A helical minibinder for ribosomal RNA large subunit methyltransferase H

An asparagine on one of the target's helices lies at the heart of this site, with hydrophobic side chains and lysines nearby. The target is ribosomal RNA large subunit methyltransferase H from Helicobacter acinonychis, and the binder is an 84-residue miniprotein. All structures here are predictions, and every effect on binding is computed from them rather than measured.

Target sequence: MRCVVYSIAKSSPLELVKIYQKQCKQFGCELELVDLFPKNIANAQKISKELAQKSYSLAFEPYLNPKAINIALHPKAERGDSFAFSKMLENYLNINFFIAGAYGFEEKFLKDCQAWSLSEMTFSHEVAKIVLCEQIYRALSIIFRHPYHK

Starting binder: HHHHLSKEQKAKQLLGYIKLLREMVREMKKRGSSNDEIYGVLEDMAEAKDELEELLEEMKEDGGYSEDFIEEMEEELEELDYNQ

The predicted pose of the binder on its target:
């Protein structure tokens, strides 16, 4: 199983990411965080919300995989507990998460993804990554500790 | 593992990037941005057009890429007004 988190970000909190990478590897899951912040994103964000959203889609589109589950983290999307989240992931070898920049997702891009919400509460971009990593680890614990889920 | 993009993926991304920069220039002119800022984006666009042209030539030389794909990319590139 491979799980990749693509974020519109300049960096990730490396120490915590390494802890979750080690924890996920115990369940046979390679967890990777990919930070994307090409020059056009900085420029687009200065101009308009619409151009910012298009710049995020442009950065993410090459990584959409029709054989994976592609999950956009969207605050107004469907939510659930750790069990609901685990059910969403359990049948996929490749899992992609997308975290947009400050202006959110382009509607066109969301149509190519399964949308999910981590919480009704607003998190900073770095905290959202950590919360996501924790929820991935908990989902793997559910998937691989249950006798019926192997 | 961070993956390298295929030449086809790079070509599509470069074309999308050129289109995005064109929209940026149009919006910047509409909003009265400085000539220096607009010139910077126009330079980025010219560089991206050159990069896409070089990539498409590489794909022709290497072979194994769809002729219809390359032709479509070349047509789209020709239709772009490079500063307007």

At the outset, the binder's first helix lies along target N40, I47, L51, K54, S55 and L58. Its N-terminal loop reaches target P62 and Y63, and its second helix meets target K39. Each round makes swaps in the template, the best binder so far, and is compared with it. Swaps are dropped unless stated otherwise.

1. Problem: What does Y17E do in the binder's first helix? Solution: Computed binding goes up sharply. The tyrosine rests against target N40, whereas the glutamate only grazes N40 and L58, and binder Q13 loses a hydrogen bond to the target backbone. These contacts do not explain the gain, though a flexible polar group may suit the asparagine's surroundings better than a ring. Y17E enters the template.

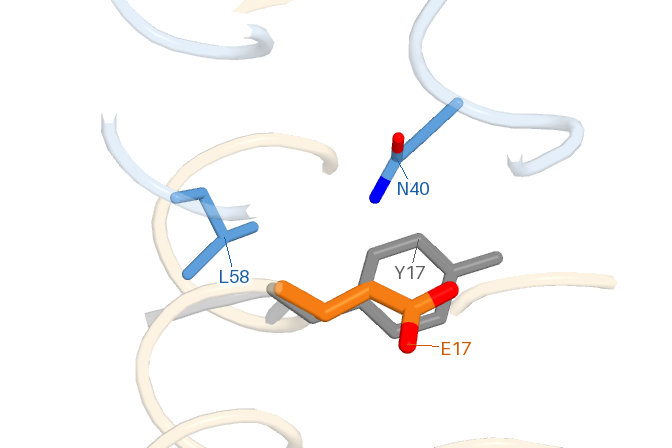
Y17E beside target N40 and L58, with the old side chain gray, the new one orange and target residues blue. In every panel, a dashed line is a polar contact in that particular model; some don't hold up in repeat predictions, and the text doesn't count them.

2. Problem: How does H3Y+Q13F+R31W fare, spanning the N-terminal loop and first helix? Solution: It is disfavored by the calculation. Binder H3 hydrogen-bonds to target R2, Y6 and E32, while the tyrosine moves to target Y63. F13 gains contact with target L58, but W31 gives up the arginine's hydrogen bond to the backbone of target I47. Lost polar contacts may be the cost, although no swap can be singled out.

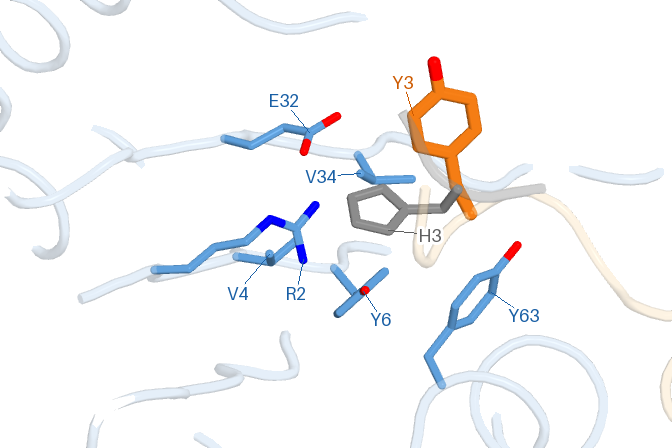
H3Y with target R2, Y6, E32, V34 and Y63.

3. Problem: Is methionine interchangeable with leucine in L20M, midway along the first helix? Solution: The predicted effect is strongly negative. Methionine keeps the leucine's contacts with target N40 and S55 and adds L58, so lost contact is not the explanation. A compact, branched side chain may simply fit here better than a longer, more flexible one.

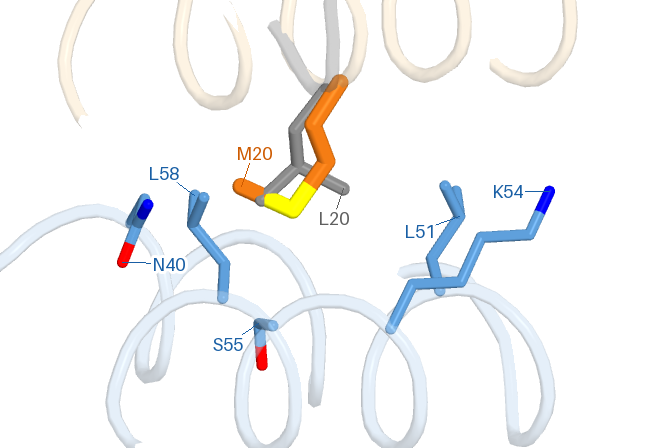
L20M among target N40, L51, S55 and L58.

4. Problem: What follows from H3I+G16A+L20Y, in the N-terminal loop and first helix? Solution: Computed binding goes down steeply. Binder Y20 leaves target N40, spreads over L51, K54, S55 and L58, and hydrogen-bonds to the L51 backbone. A16, like the glycine, only skims target L58. I3 lacks the histidine's hydrogen bonds, and binder Q9 loses its bond to target P62. Given round 3, replacing L20 is a plausible cause, but it is not isolated.

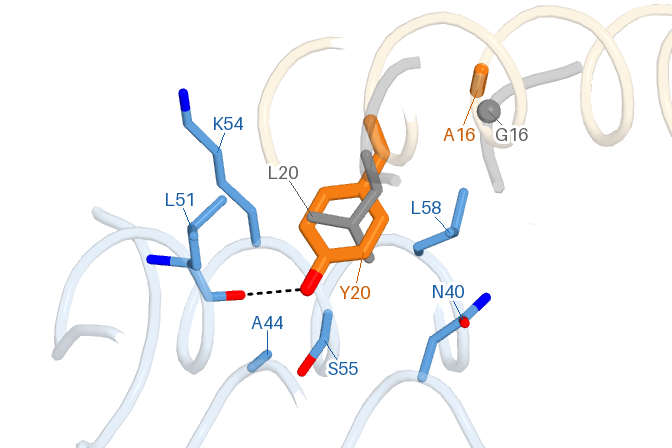
L20Y and G16A near target N40, L51, K54, S55 and L58.

5. Problem: What happens with L20R+L21R+D44N, which alters both helices? Solution: The combination is predicted to be severely damaging. The binder cannot be placed reliably, so its new contacts are unknown. In the template, L20 sits against target N40 and S55, L21 has no lasting partner, and D44 forms a salt bridge with target K39. Any of the swaps could contribute.

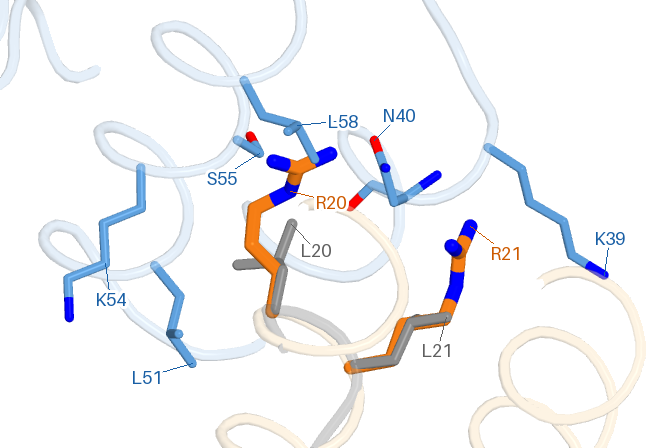
L20R and L21R near target K39, N40, S55 and L58, with the variant laid onto the template's pose.

6. Problem: What does L20R do alone? Solution: It is predicted to diminish binding greatly, again with no trustworthy placement. A long, charged side chain probably cannot occupy the leucine's space by target N40 and S55. This swap suffices to reproduce the outcome of round 5, which therefore says little about L21R or D44N.

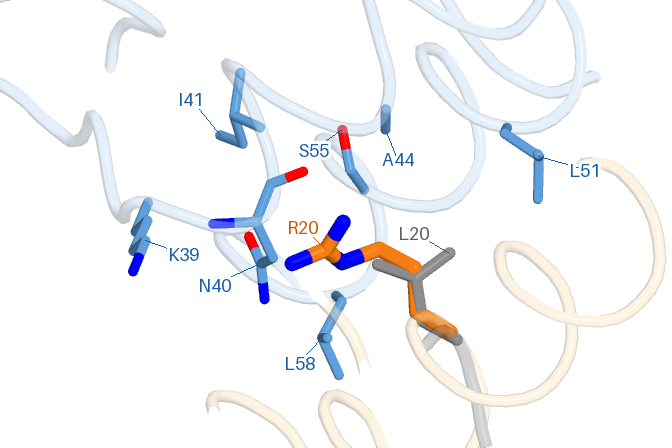
L20R near target N40, L51, S55 and L58, with the variant laid onto the template's pose.

7. Problem: Does H2Y, near the binder's N-terminus, matter? Solution: It is predicted to be tolerated, with essentially no change. The histidine brushes target R2 and E32, while the tyrosine leans on V34 in a target strand. Binder Q13 also picks up contacts with target L58 and P62. These additions bring no evident benefit, perhaps because the chain end is mobile.

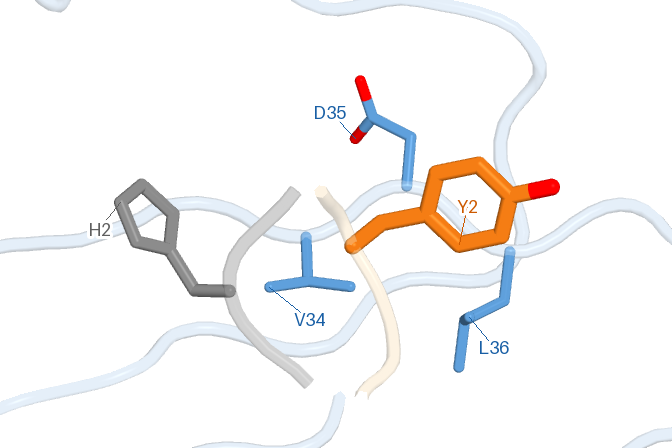
H2Y near target V34, D35 and L36, with the old binder laid onto the new pose.

8. Problem: How does L5R+E23S+E27T compare, with one swap in the loop and two in the first helix? Solution: The predicted effect is negative. Binder R5 abandons the leucine's contacts with target P62 and Y63. S23 cannot make the glutamate's salt bridge to target K54, and T27 keeps target I47 but no longer reaches L51. Each swap removes something, so the blame cannot be divided.

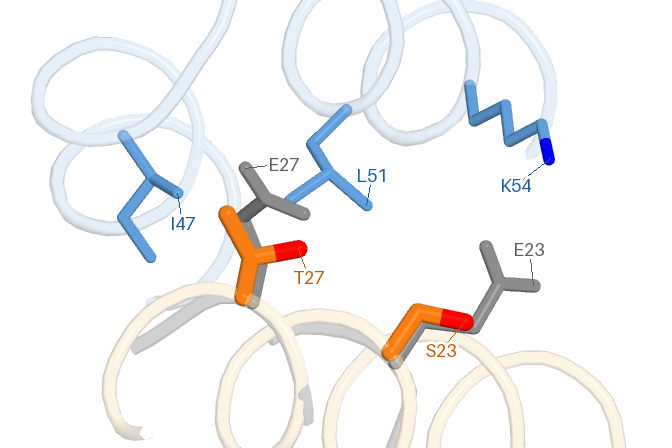
E23S and E27T facing target I47, L51 and K54.

9. Problem: What is the effect of L5E, just before the first helix? Solution: Computed binding goes down. The glutamate leaves target P62 and Y63, binder Q9 loses its hydrogen bond to the P62 backbone, and binder H3 slips off target V34. New contacts from binder Q13 do not compensate. Since neither charge tried here stays engaged, the proline and tyrosine rings seem to prefer a hydrophobic partner.

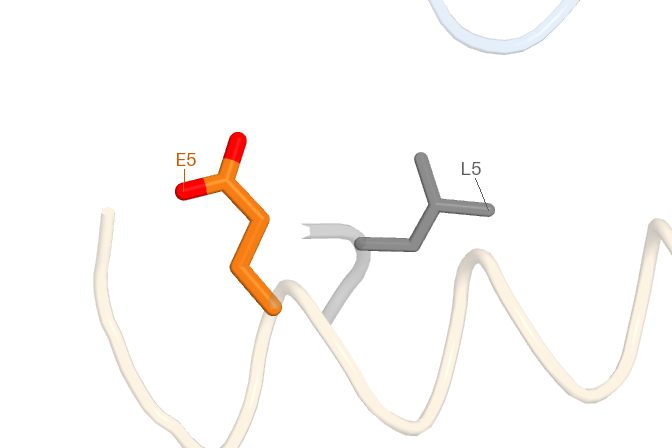
L5E with the old binder laid onto the new pose and no target residue close enough to draw.

10. Problem: What comes of L20P+E23F+D44E, across both helices? Solution: It is heavily disfavored by the calculation, and no dependable complex emerges. Proline in mid-helix removes a backbone hydrogen-bond donor and may distort the stretch facing target N40 and S55. F23 cannot form a salt bridge to target K54, while E44 keeps the charge that paired with target K39. The proline is a likely but unproven culprit.

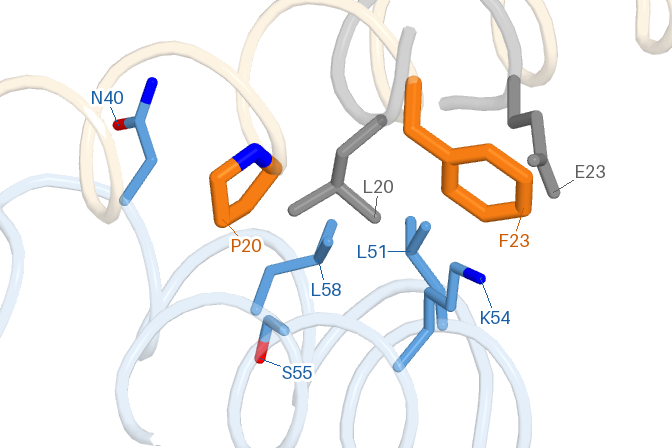
L20P and E23F near target N40, K54, S55 and L58.

11. Problem: How does E17F behave in the first helix? Solution: It is predicted to diminish binding sharply. Where the glutamate makes only light contact, phenylalanine lies against target N40, and binder Q13 regains its bond to the backbone of target L58. Both features recall the starting tyrosine. Glutamate outperforms both rings, suggesting that aromatic bulk is unwelcome at this position.

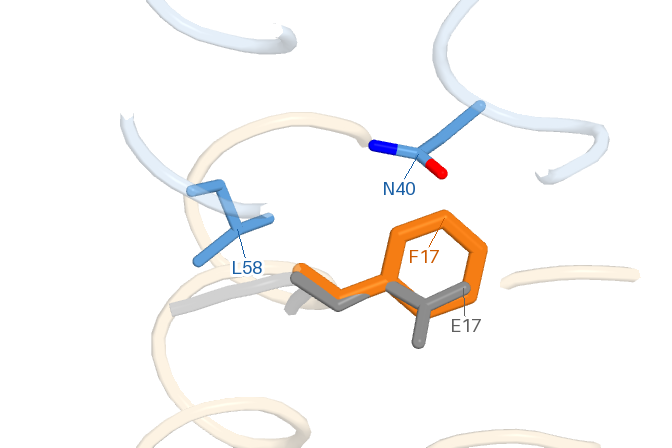
E17F beside target N40 and L58.

12. Problem: What does H3R do in the N-terminal loop? Solution: The predicted effect is neutral. Arginine gives up the histidine's hydrogen bonds to target R2, Y6 and E32 and its contacts with V4 and V34, merely brushing Y63. That network therefore seems dispensable, which weakens it as an explanation for rounds 2 and 4.

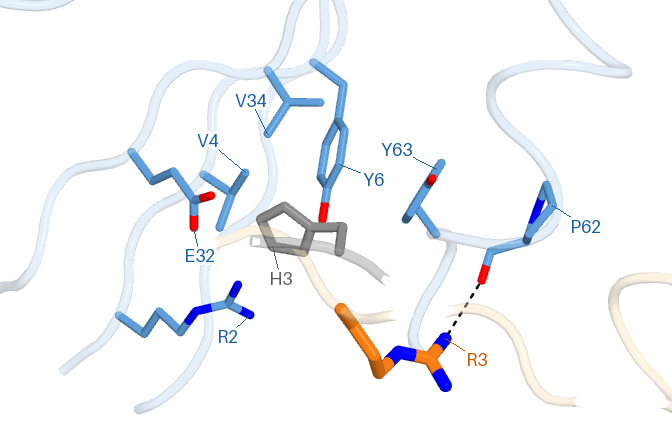
H3R with target R2, Y6, E32, V34 and Y63.

13. Problem: What follows from L21Y, one helical turn beyond binder E17? Solution: It is predicted to boost binding. The leucine has no persistent partner, but the tyrosine rests on target N40 and hydrogen-bonds to its backbone, probably thanks to its longer reach and hydroxyl. Binder E17 also settles against target L58. On the second helix, D44 trades close packing with target K39 for a hydrogen bond to target N43, and E47 gains a salt bridge to K39. L21Y joins the template.

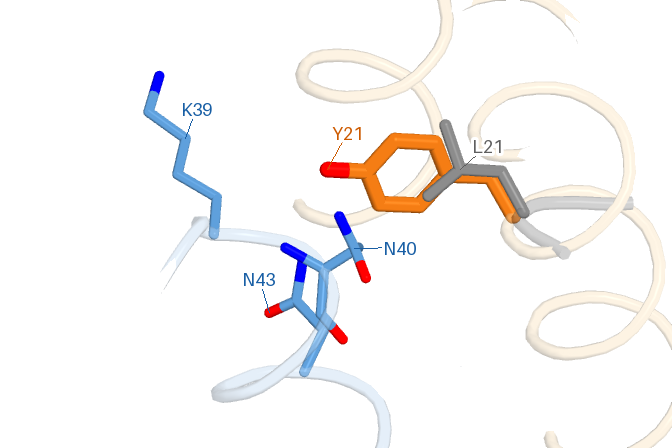
L21Y next to target K39, N40 and N43.

14. Problem: How does H2Y+Q9M+G16I fare, in the loop and first helix? Solution: Computed binding goes down a long way. Binder Y2 loses the histidine's contact with target R2, M9 loses the hydrogen bond to the backbone of target P62, and binder L5 leaves target Y63. I16 presses on target L58, which the glycine hardly reaches. H2Y is neutral in an earlier template, so suspicion falls on the missing bond or on crowding at position 16.

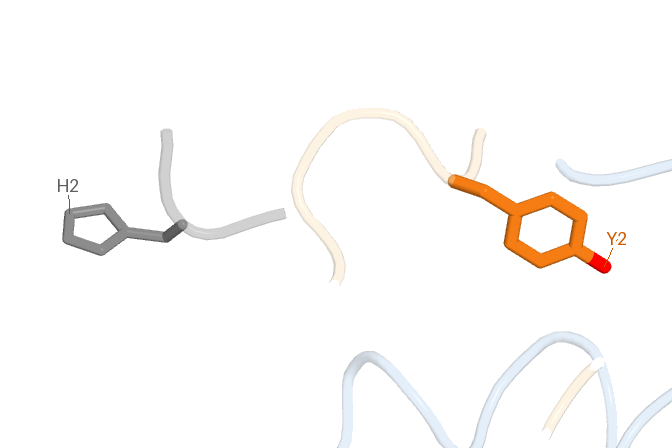
H2Y with the old binder laid onto the new pose and no target residue close enough to draw.

15. Problem: What comes of Q13L+S33R+D44N, in the first helix, connecting loop and second helix? Solution: The set is predicted to be advantageous. Binder L13 makes a hydrophobic contact with target L58, which the glutamine only skims. R33 reaches the backbone of target K46 with a hydrogen bond, where serine has no partner. N44 loses the salt bridge to target K39 but stays against it and keeps the bond to target N43. Binder L20 and M24 also gain target L58 and L51, respectively. No swap can claim the credit alone, and all three enter the template.

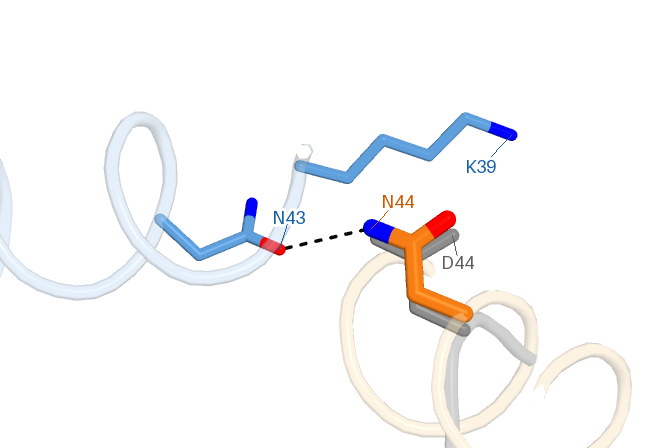
D44N beside target K39 and N43.

16. Problem: Does K7P, at the start of the first helix, alter the result? Solution: It is predicted to be tolerated, leaving binding about level. Neither side chain holds onto the target, and binder H3 loses its bond to target R2 at no apparent cost. Proline generally fits a helix's first turn more easily than its middle.

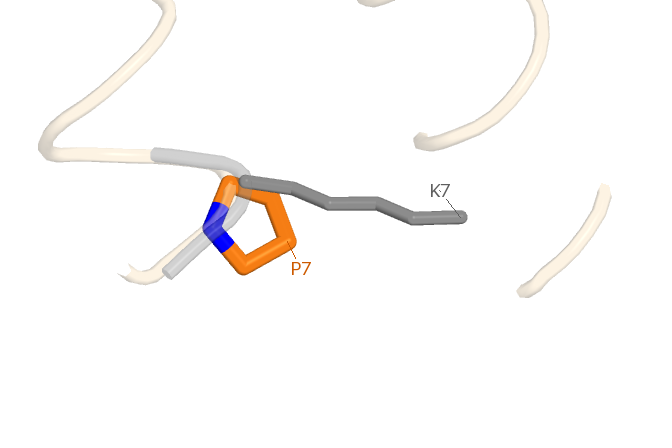
K7P, with no target residue close enough to draw.

17. Problem: What is the effect of E17M+N44Y+E47Q, across both helices? Solution: It is strongly disfavored by the calculation. Binder M17 keeps target L58 but lacks the hydrogen bond that E17 now makes to target N40. Y44 contacts target K39 and N43 without the asparagine's hydrogen bond, and Q47 loses the salt bridge to K39. Binder M24 and V41 also lose contacts. Stripping polar partners from this patch probably explains the drop, though the swaps are not separated.

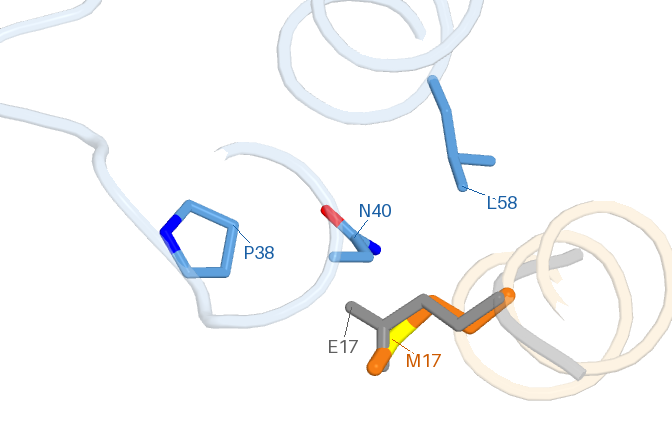
E17M near target P38, N40 and L58.

The best design is the template from round 15, carrying Q13L+Y17E+L21Y+S33R+D44N. Its modelled interface is confident, and its computed binding is far above that of the start.

Final binder: HHHHLSKEQKAKLLLGEIKLYREMVREMKKRGRSNDEIYGVLENMAEAKDELEELLEEMKEDGGYSEDFIEEMEEELEELDYNQ

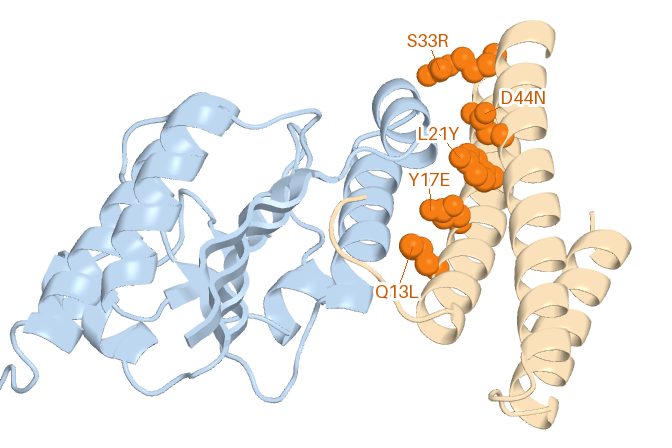
The final complex, with the target pale blue, the binder pale orange and side chains that differ from the start as orange spheres.

The predictions favor a binder that surrounds target N40 with well-matched side chains: glutamate at 17, leucine at 20 and tyrosine at 21. Each has support from a single swap. They also favor a hydrophobic residue at binder position 5, against target P62 and Y63.

Other features of the favored design rest on combined swaps or modelled contacts alone. Binder L13 covers target L58, while M24, E27 and M28 cover the patch around target I47 and L51. Binder Q9, R31 and R33 hydrogen-bond to the target backbone, N44 bonds to target N43, and E23 and E47 pair with target K54 and K39, respectively.

The calculations argue against aromatic rings at binder position 17, a charge at 5 and every replacement tried for L20. Binder positions 2, 3 and 7 appear to allow some freedom. Extra contact alone does not ensure better predicted binding, and the fit around target N40 seems to matter most.